Designing a minibinder against a CHAD domain-containing protein

The target is a CHAD domain-containing protein from Actinomycetes, possibly just one domain of it. The site is a mostly helical surface that mixes nonpolar side chains with polar and charged ones.

Target sequence: KLVGRADRRLARKVAAAAALPVGAERDVLLHSARKQAKRLRYAAEIVTPLYGGQAAALAGQAEQAQELLGLHQDATVAQGLLRDWGITAQAEGHPTAFTLGVLLGLEECRARMAERDFFAVWPDISARRYRRWLS

Starting binder, 66 residues: SLEPYRKEAEKVAAVLRPILRRYGFDMQRARPVELDGGRIIALEVEALSRSGDISIVIFIRLAELA

Modelled complex:
């Protein structure tokens, strides 16, 4: 019951994020989805002594989701800091604003790649074969 | 004196170090410095590419003084 609820919450959050264009609002939903993936992972781990490999497999899929969404979150946090630092440096006319801007662009690319990678593997992570034992 | 800014400088350096390392730069030095005749306190970061061929310097503002 705990695992099934956590699974449905994760799926709802991912669906909500998928319905939005790339942007800050979608980033917020993806950060929330990471929290739900963590909860699903721990819930499945708790019941692994009872359900064995089926629960362990679901926990592994949730861990993969958590890891990919974590990369996205790390990159979006770095973007915010680099943007603020770069804007300040540019306003002061300091030539290192260019370097900060390059780092910002690289972190933005990393965030989009992590997001793309997550959605590419999500159909497998959410596959029914990992969830049959929940019914 | 620049001592009051050392802890903030260390926090900023700790954030920047893994970002630089991801793209092939090892932070060699990070210290507070005065810029613009003392009006601006900044973290000066010097980093070197792993090949040793490229050195970069970055300034990140910590404070603006009157």

The binder meets this site through its first helix and its strands. All structures and outcomes here are computed by a model, not measured. Each round mutates the best binder so far, the incumbent, and is compared with it. Mutations come in pairs, so their separate effects usually remain uncertain.

1. What happens when isoleucine 58 goes to leucine and arginine 61 to phenylalanine, both in strand 3? Result: predicted binding is greatly reduced, and the starting design stays. The model cannot place the variant reliably. Ile58 lies against target Thr99 and Leu100, while Arg61 touches target Thr88 and forms a salt bridge with Glu92. Either the altered branching or the lost charge could be responsible.

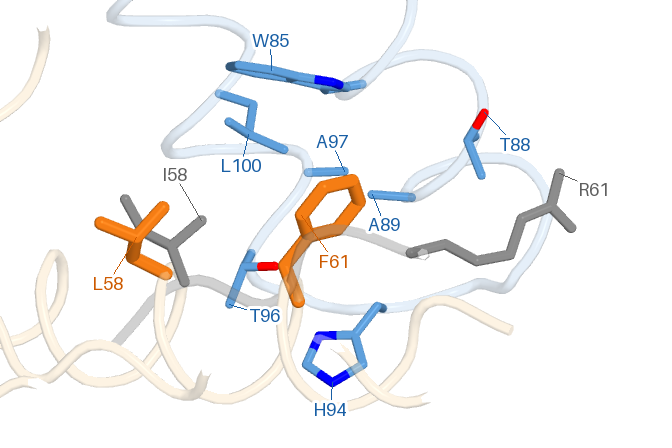
Arginine 61 to phenylalanine and isoleucine 58 to leucine, overlaid on the earlier pose near target Trp85, Thr88, Thr96 and Leu100, with old side chains gray, new ones orange and target residues blue. Dashes in these pictures mark polar contacts in a single prediction; the discussion ignores those that don't recur across predictions.

2. How does the binder fare with valine 15 to proline in helix 1 and glutamate 64 to arginine in strand 3? Result: predicted binding is improved, and both mutations enter the incumbent. Position 15 moves from target Trp85 to Leu81, and binder Leu16 now meets Trp85. Glu64 had no lasting contact, whereas Arg64 forms a salt bridge with target Glu92. The charge pairing, the rearranged helix contacts or both may help.

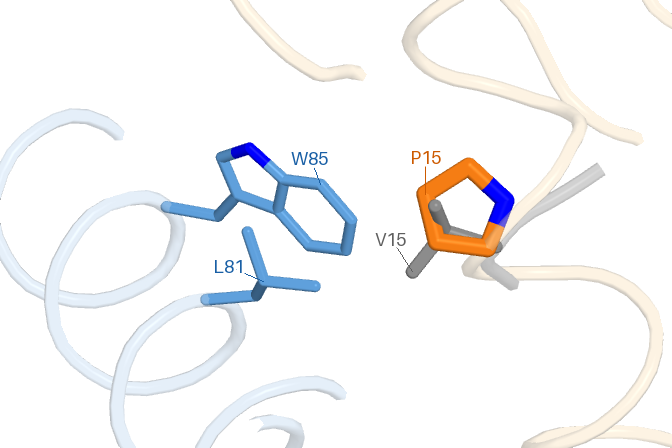
Valine 15 to proline, beside target Leu81 and Trp85.

3. What comes of leucine 35 to isoleucine in strand 1 and valine 57 to alanine in strand 3? Result: predicted binding is essentially unchanged, and neither is kept. Ile35 rests against target His94 as leucine does, and Ala57, like valine, only grazes target Thr96. These modest nonpolar substitutions appear to leave the interface intact.

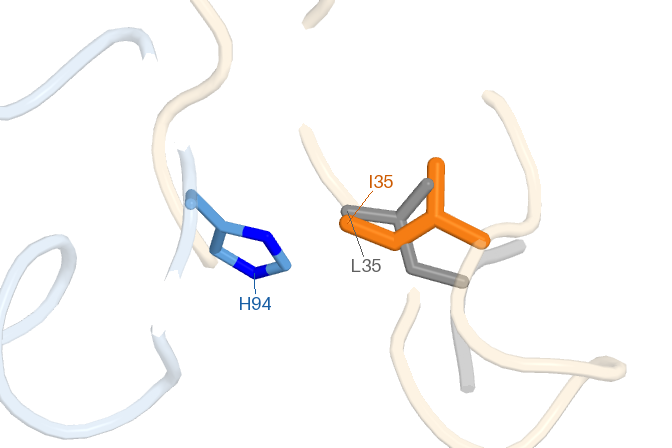
Leucine 35 to isoleucine, beside target His94.

4. What about tyrosine 23 to valine in helix 1, with leucine 35 to valine? Result: the variant is far less likely to bind, by the model, and is dropped. Tyr23 spans target Leu103, Leu106 and Glu107 and hydrogen-bonds to that glutamate. Valine, short and lacking a hydroxyl, reaches only Leu106. Val35 also loses hold of target His94, so both positions probably suffer from reduced reach.

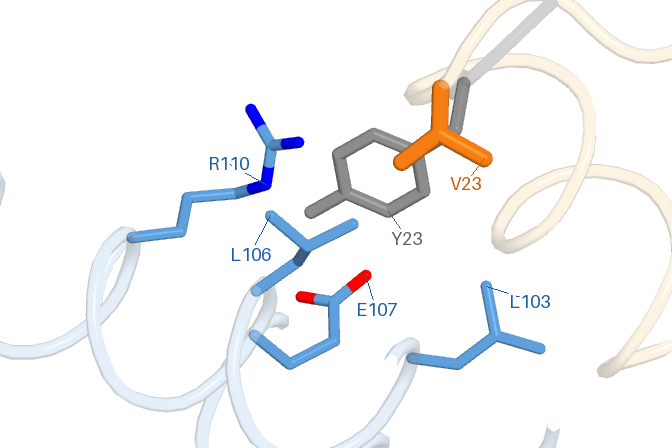
Tyrosine 23 to valine, with target Leu103, Leu106, Glu107 and Arg110.

5. What follows from leucine 16 to isoleucine in helix 1 and isoleucine 58 to proline? Result: predicted binding is sharply reduced, and the incumbent stands. No dependable complex emerges. Leu16 contacts target Trp85, and isoleucine branches closer to the backbone, which may alter that fit. Proline lacks the backbone NH used in strand pairing and could displace position 58 from target Thr99 and Leu100.

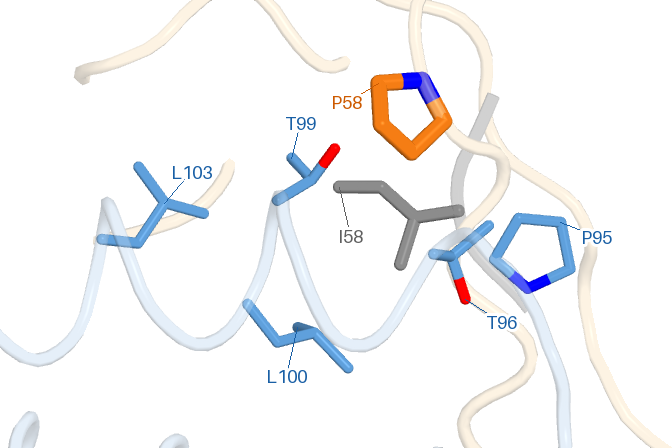
Isoleucine 58 to proline, overlaid on the earlier pose near target Thr96, Thr99 and Leu100.

6. How do arginine 22 to lysine in helix 1 and arginine 61 to histidine affect the design? Result: by the model, binding is much less likely, so both are discarded. The variant's position is uncertain. Arg22 forms a salt bridge with target Glu107 and lies against Arg110 despite their like charges. Lysine keeps the charge but lacks the flat guanidinium group that may suit this arrangement. Histidine, shorter and mostly neutral, is unlikely to preserve position 61's salt bridge with target Glu92.

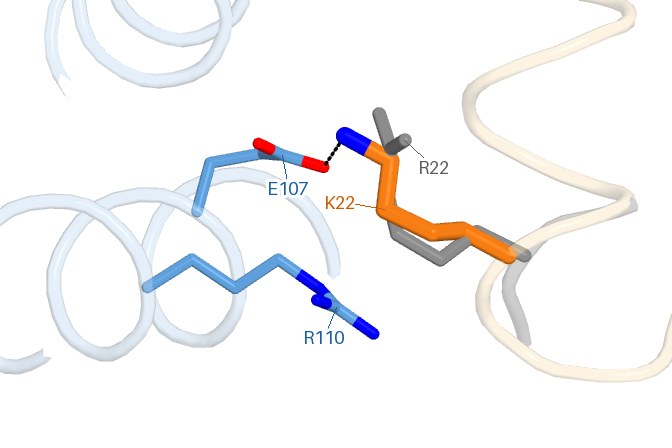
Arginine 22 to lysine, beside target Glu107 and Arg110.

7. What is the effect of isoleucine 19 to glutamate in helix 1 and phenylalanine 59 to serine in strand 3? Result: predicted binding is heavily reduced, and the pair is rejected. The model settles on no trustworthy arrangement. Ile19 sits against target Ala78 and Leu82, nonpolar neighbours that offer a carboxylate no partner. Phe59 covers target Thr96 and hydrogen-bonds to it through the backbone. Serine could retain that bond but offers much less surface.

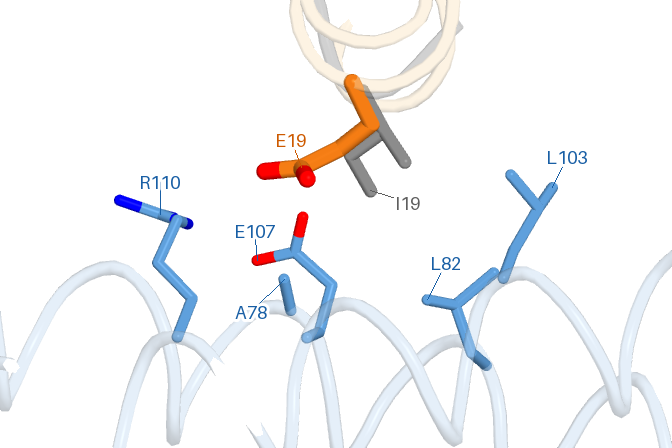
Isoleucine 19 to glutamate, overlaid on the earlier pose near target Ala78, Leu82 and Glu107.

8. What happens with phenylalanine 59 to tyrosine and arginine 61 to phenylalanine? Result: the variant is more likely to bind, by the model, and becomes the incumbent. Tyr59 keeps its contact and backbone bond with target Thr96 and adds His94. Phe61 gives up the salt bridge but lies across target Thr88, Ala89, Glu92 and His94, while binder Ile60 gains target Leu100. Broader packing plausibly outweighs the lost charge, especially with Arg64 still paired to Glu92. This casts suspicion on Leu58 in round 1, although the surrounding sequence differs.

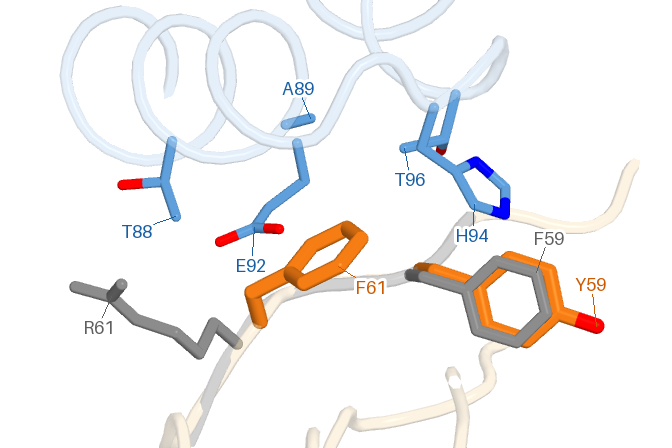
Arginine 61 to phenylalanine and phenylalanine 59 to tyrosine, with target Thr88, Ala89, Glu92, His94 and Thr96.

9. What do valine 57 to lysine and isoleucine 58 to proline do together? Result: predicted binding is greatly reduced, and neither goes forward. Lys57 makes no steady contact with the target. Pro58 leaves target Thr99 and Leu100 and merely brushes Thr96. Losing isoleucine's nonpolar contact, perhaps with distortion of the strand, is a likely cause.

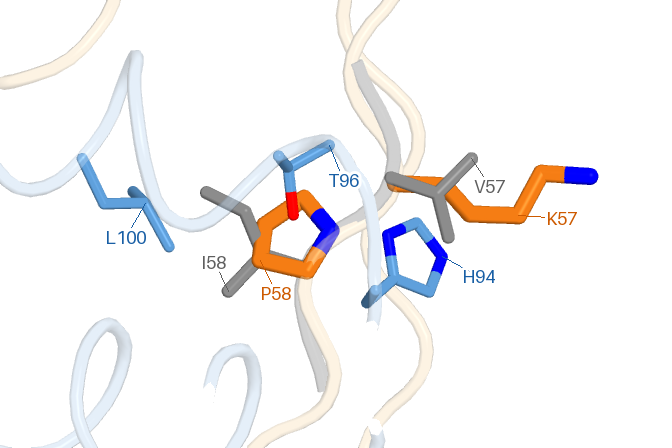
Isoleucine 58 to proline and valine 57 to lysine, with the old binder overlaid on the new pose near target His94, Thr96 and Leu100.

10. How does the design respond to leucine 16 to phenylalanine and tyrosine 23 to tryptophan? Result: the model makes binding far less likely, and the incumbent remains. The variant cannot be docked with confidence. Larger rings may crowd the places where Leu16 meets target Trp85 and Tyr23 meets target Leu103 and Leu106. Tryptophan also lacks tyrosine's hydroxyl for bonding to target Glu107.

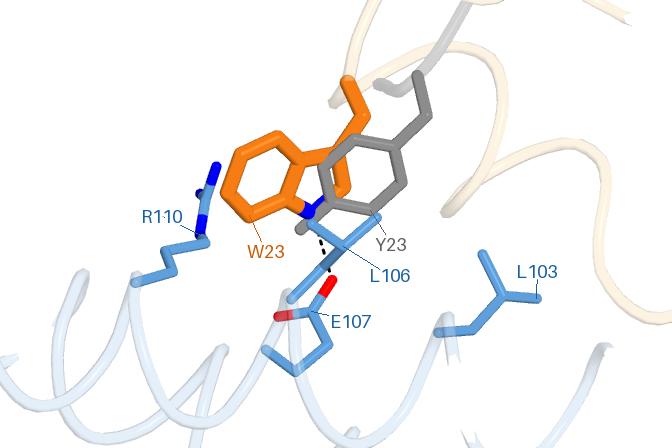
Tyrosine 23 to tryptophan, with target Leu103, Leu106, Glu107 and Arg110.

11. What about valine 12 to tyrosine in helix 1, with tyrosine 59 to leucine? Result: predicted binding is steeply reduced, so the variant is set aside. Its placement is unreliable. Val12 already touches target Trp85, and tyrosine may be too large there. Leu59 removes the ring that lies against target His94 and Thr96, which could also contribute.

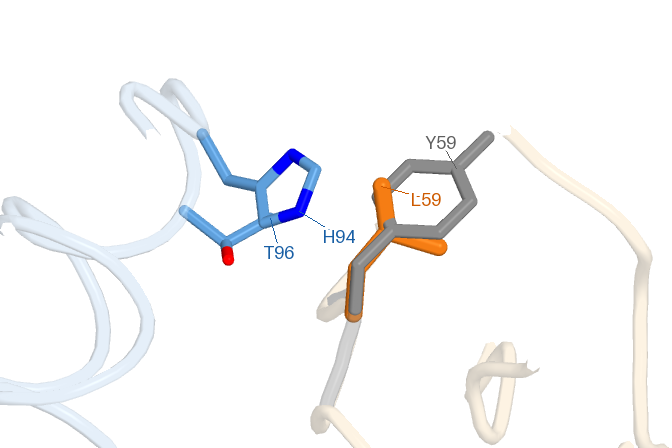
Tyrosine 59 to leucine, beside target His94 and Thr96.

12. What comes of isoleucine 19 to glutamine and tyrosine 23 to phenylalanine? Result: this binder is much less likely to bind, by the model, and is not kept. No convincing complex forms. Glutamine brings a polar amide to the spot facing target Ala78 and Leu82. Phenylalanine keeps the ring but loses the hydroxyl available to target Glu107. Either mismatch might suffice.

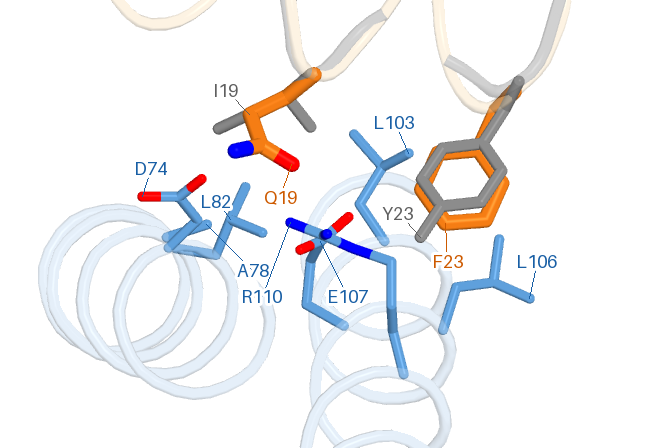
Tyrosine 23 to phenylalanine and isoleucine 19 to glutamine, overlaid on the earlier pose near target Ala78, Leu82, Leu106 and Glu107.

13. What follows from leucine 20 to isoleucine in helix 1 and valine 57 to tyrosine? Result: predicted binding is greatly reduced, leaving the incumbent in place. The model finds no reliable binding position. Leu20 only skims target Leu103, as Val57 does target Thr96, so the contacts do not explain the loss. The binder's own packing may be disturbed.

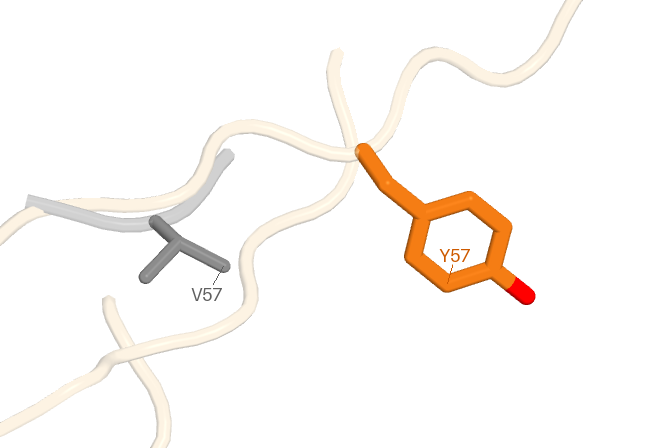
Valine 57 to tyrosine, overlaid on the earlier pose, with no target residue near enough to draw.

14. How do proline 15 to glutamate and arginine 64 to tyrosine fare? Result: by the model, the variant is far less likely to bind, and it is discarded. Its pose is unresolved. Glutamate puts a charge where Pro15 meets nonpolar target Leu81, and tyrosine cannot supply Arg64's salt bridge to target Glu92. Both features from round 2 go at once, so their contributions remain entangled.

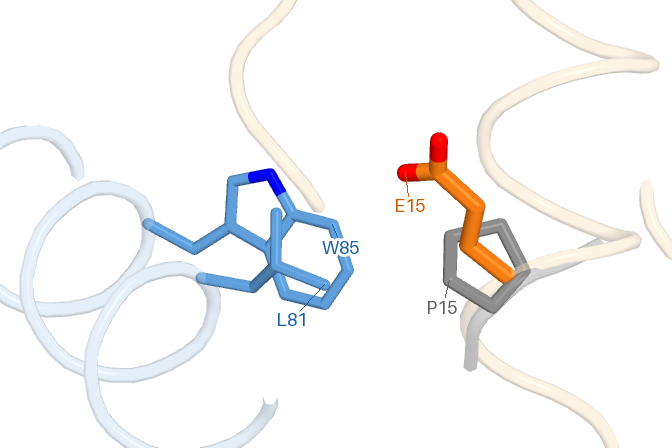
Proline 15 to glutamate, overlaid on the earlier pose near target Leu81 and Trp85.

15. What happens with arginine 31 to glutamate in strand 1 and isoleucine 40 to serine in strand 2? Result: predicted binding is improved, and both are carried forward. Position 31 has no lasting target contact before or after. Ile40 simply rests against target Glu92, whereas Ser40 hydrogen-bonds to it, plausibly a better match for a carboxylate. The gain comes even though binder Asp36 now lies near Glu92's like charge, and an indirect effect of Glu31 remains possible.

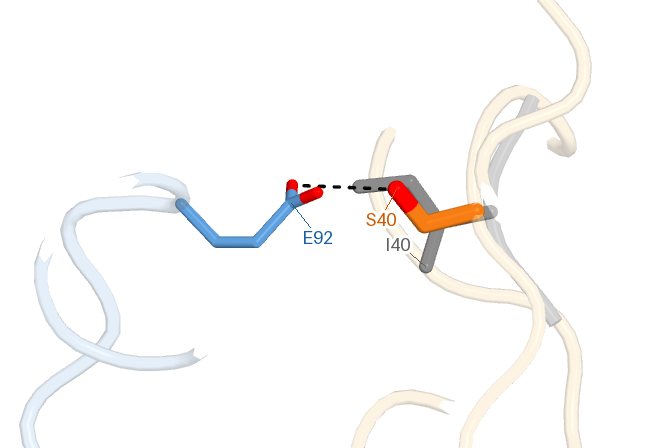
Isoleucine 40 to serine, beside target Glu92.

16. What is the effect of isoleucine 19 to valine and tyrosine 59 to valine? Result: predicted binding is reduced, and the incumbent holds. Val19 leaves target Ala78 and Leu82 for Glu107. Val59 retains the contacts with target His94 and Thr96, including the backbone bond. Elsewhere, binder Ser40 loses its bond to target Glu92, binder Asp36 moves away from that glutamate, and binder Ile60 loses target Leu100. The smaller side chains seem to let the interface shift.

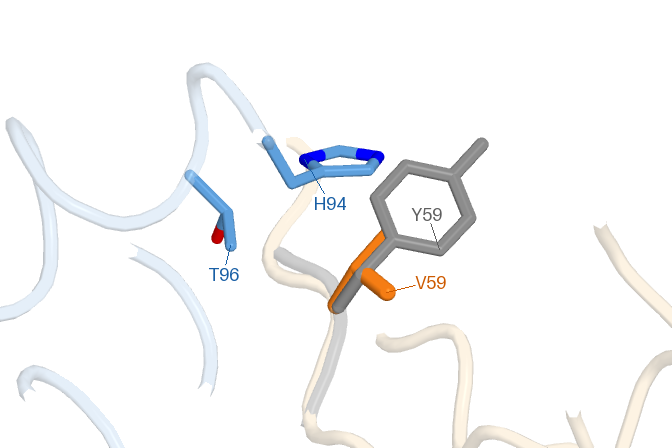
Tyrosine 59 to valine, beside target His94 and Thr96.

17. What do leucine 20 to arginine and valine 57 to leucine bring? Result: binding is much less likely, by the model, and both are rejected. The variant cannot be placed securely. Again the original residues only graze target Leu103 and Thr96, so contacts explain little. A charge at 20 or extra bulk at 57 may upset the binder's fold.

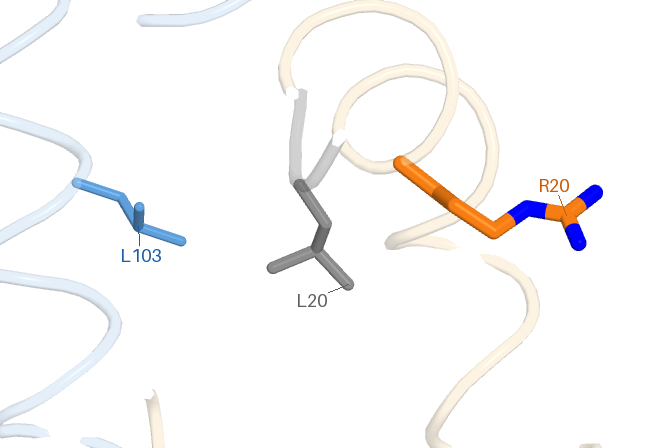
Leucine 20 to arginine, near target Leu103.

18. How does the binder respond to isoleucine 58 to arginine and phenylalanine 61 to isoleucine? Result: predicted binding is sharply reduced, and neither is adopted. The model offers no dependable complex. Arginine brings a long, charged chain to the place where Ile58 meets target Thr99 and Leu100. Ile61 probably cannot match the ring's spread over target Thr88, Ala89, Glu92 and His94.

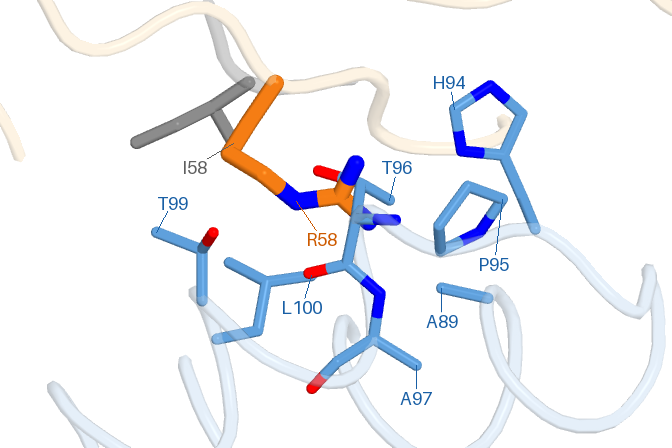
Isoleucine 58 to arginine, overlaid on the earlier pose near target Thr96, Thr99 and Leu100.

The best design is the incumbent from round 15, carrying Pro15, Glu31, Ser40, Tyr59, Phe61 and Arg64. Its predicted binding is greatly improved over the start, and the model is confident of its interface.

Final binder: SLEPYRKEAEKVAAPLRPILRRYGFDMQRAEPVELDGGRSIALEVEALSRSGDISIVIYIFLARLA

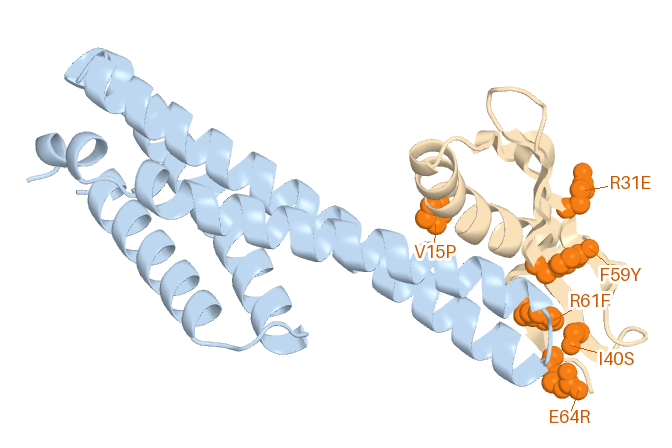
The final complex, with the target pale blue, the binder pale orange and side chains that differ from the start as orange spheres.

What does this target want from a binder? Along helix 1, the predictions favor moderately sized nonpolar side chains: Val12 and Leu16 against target Trp85, Pro15 against Leu81, and Ile19 against Ala78 and Leu82. They also favor binder Arg22 and Tyr23, which combine packing with polar bonds to target Glu107.

On strand 3, they favor Ile58 and Ile60 around target Leu100, and aromatic rings at 59 and 61 over target His94, Thr96 and Thr88. Target Glu92 appears best served by a positive charge at binder position 64 and a small hydrogen-bond donor at 40.

With the caveat that every mutation has a partner, the predictions argue against charged or polar residues on the nonpolar patches, larger rings beside target Trp85, and any tested replacement of binder Tyr23 or Ile58. They also discourage changing Leu20 or enlarging position 57, even though both scarcely reach the target.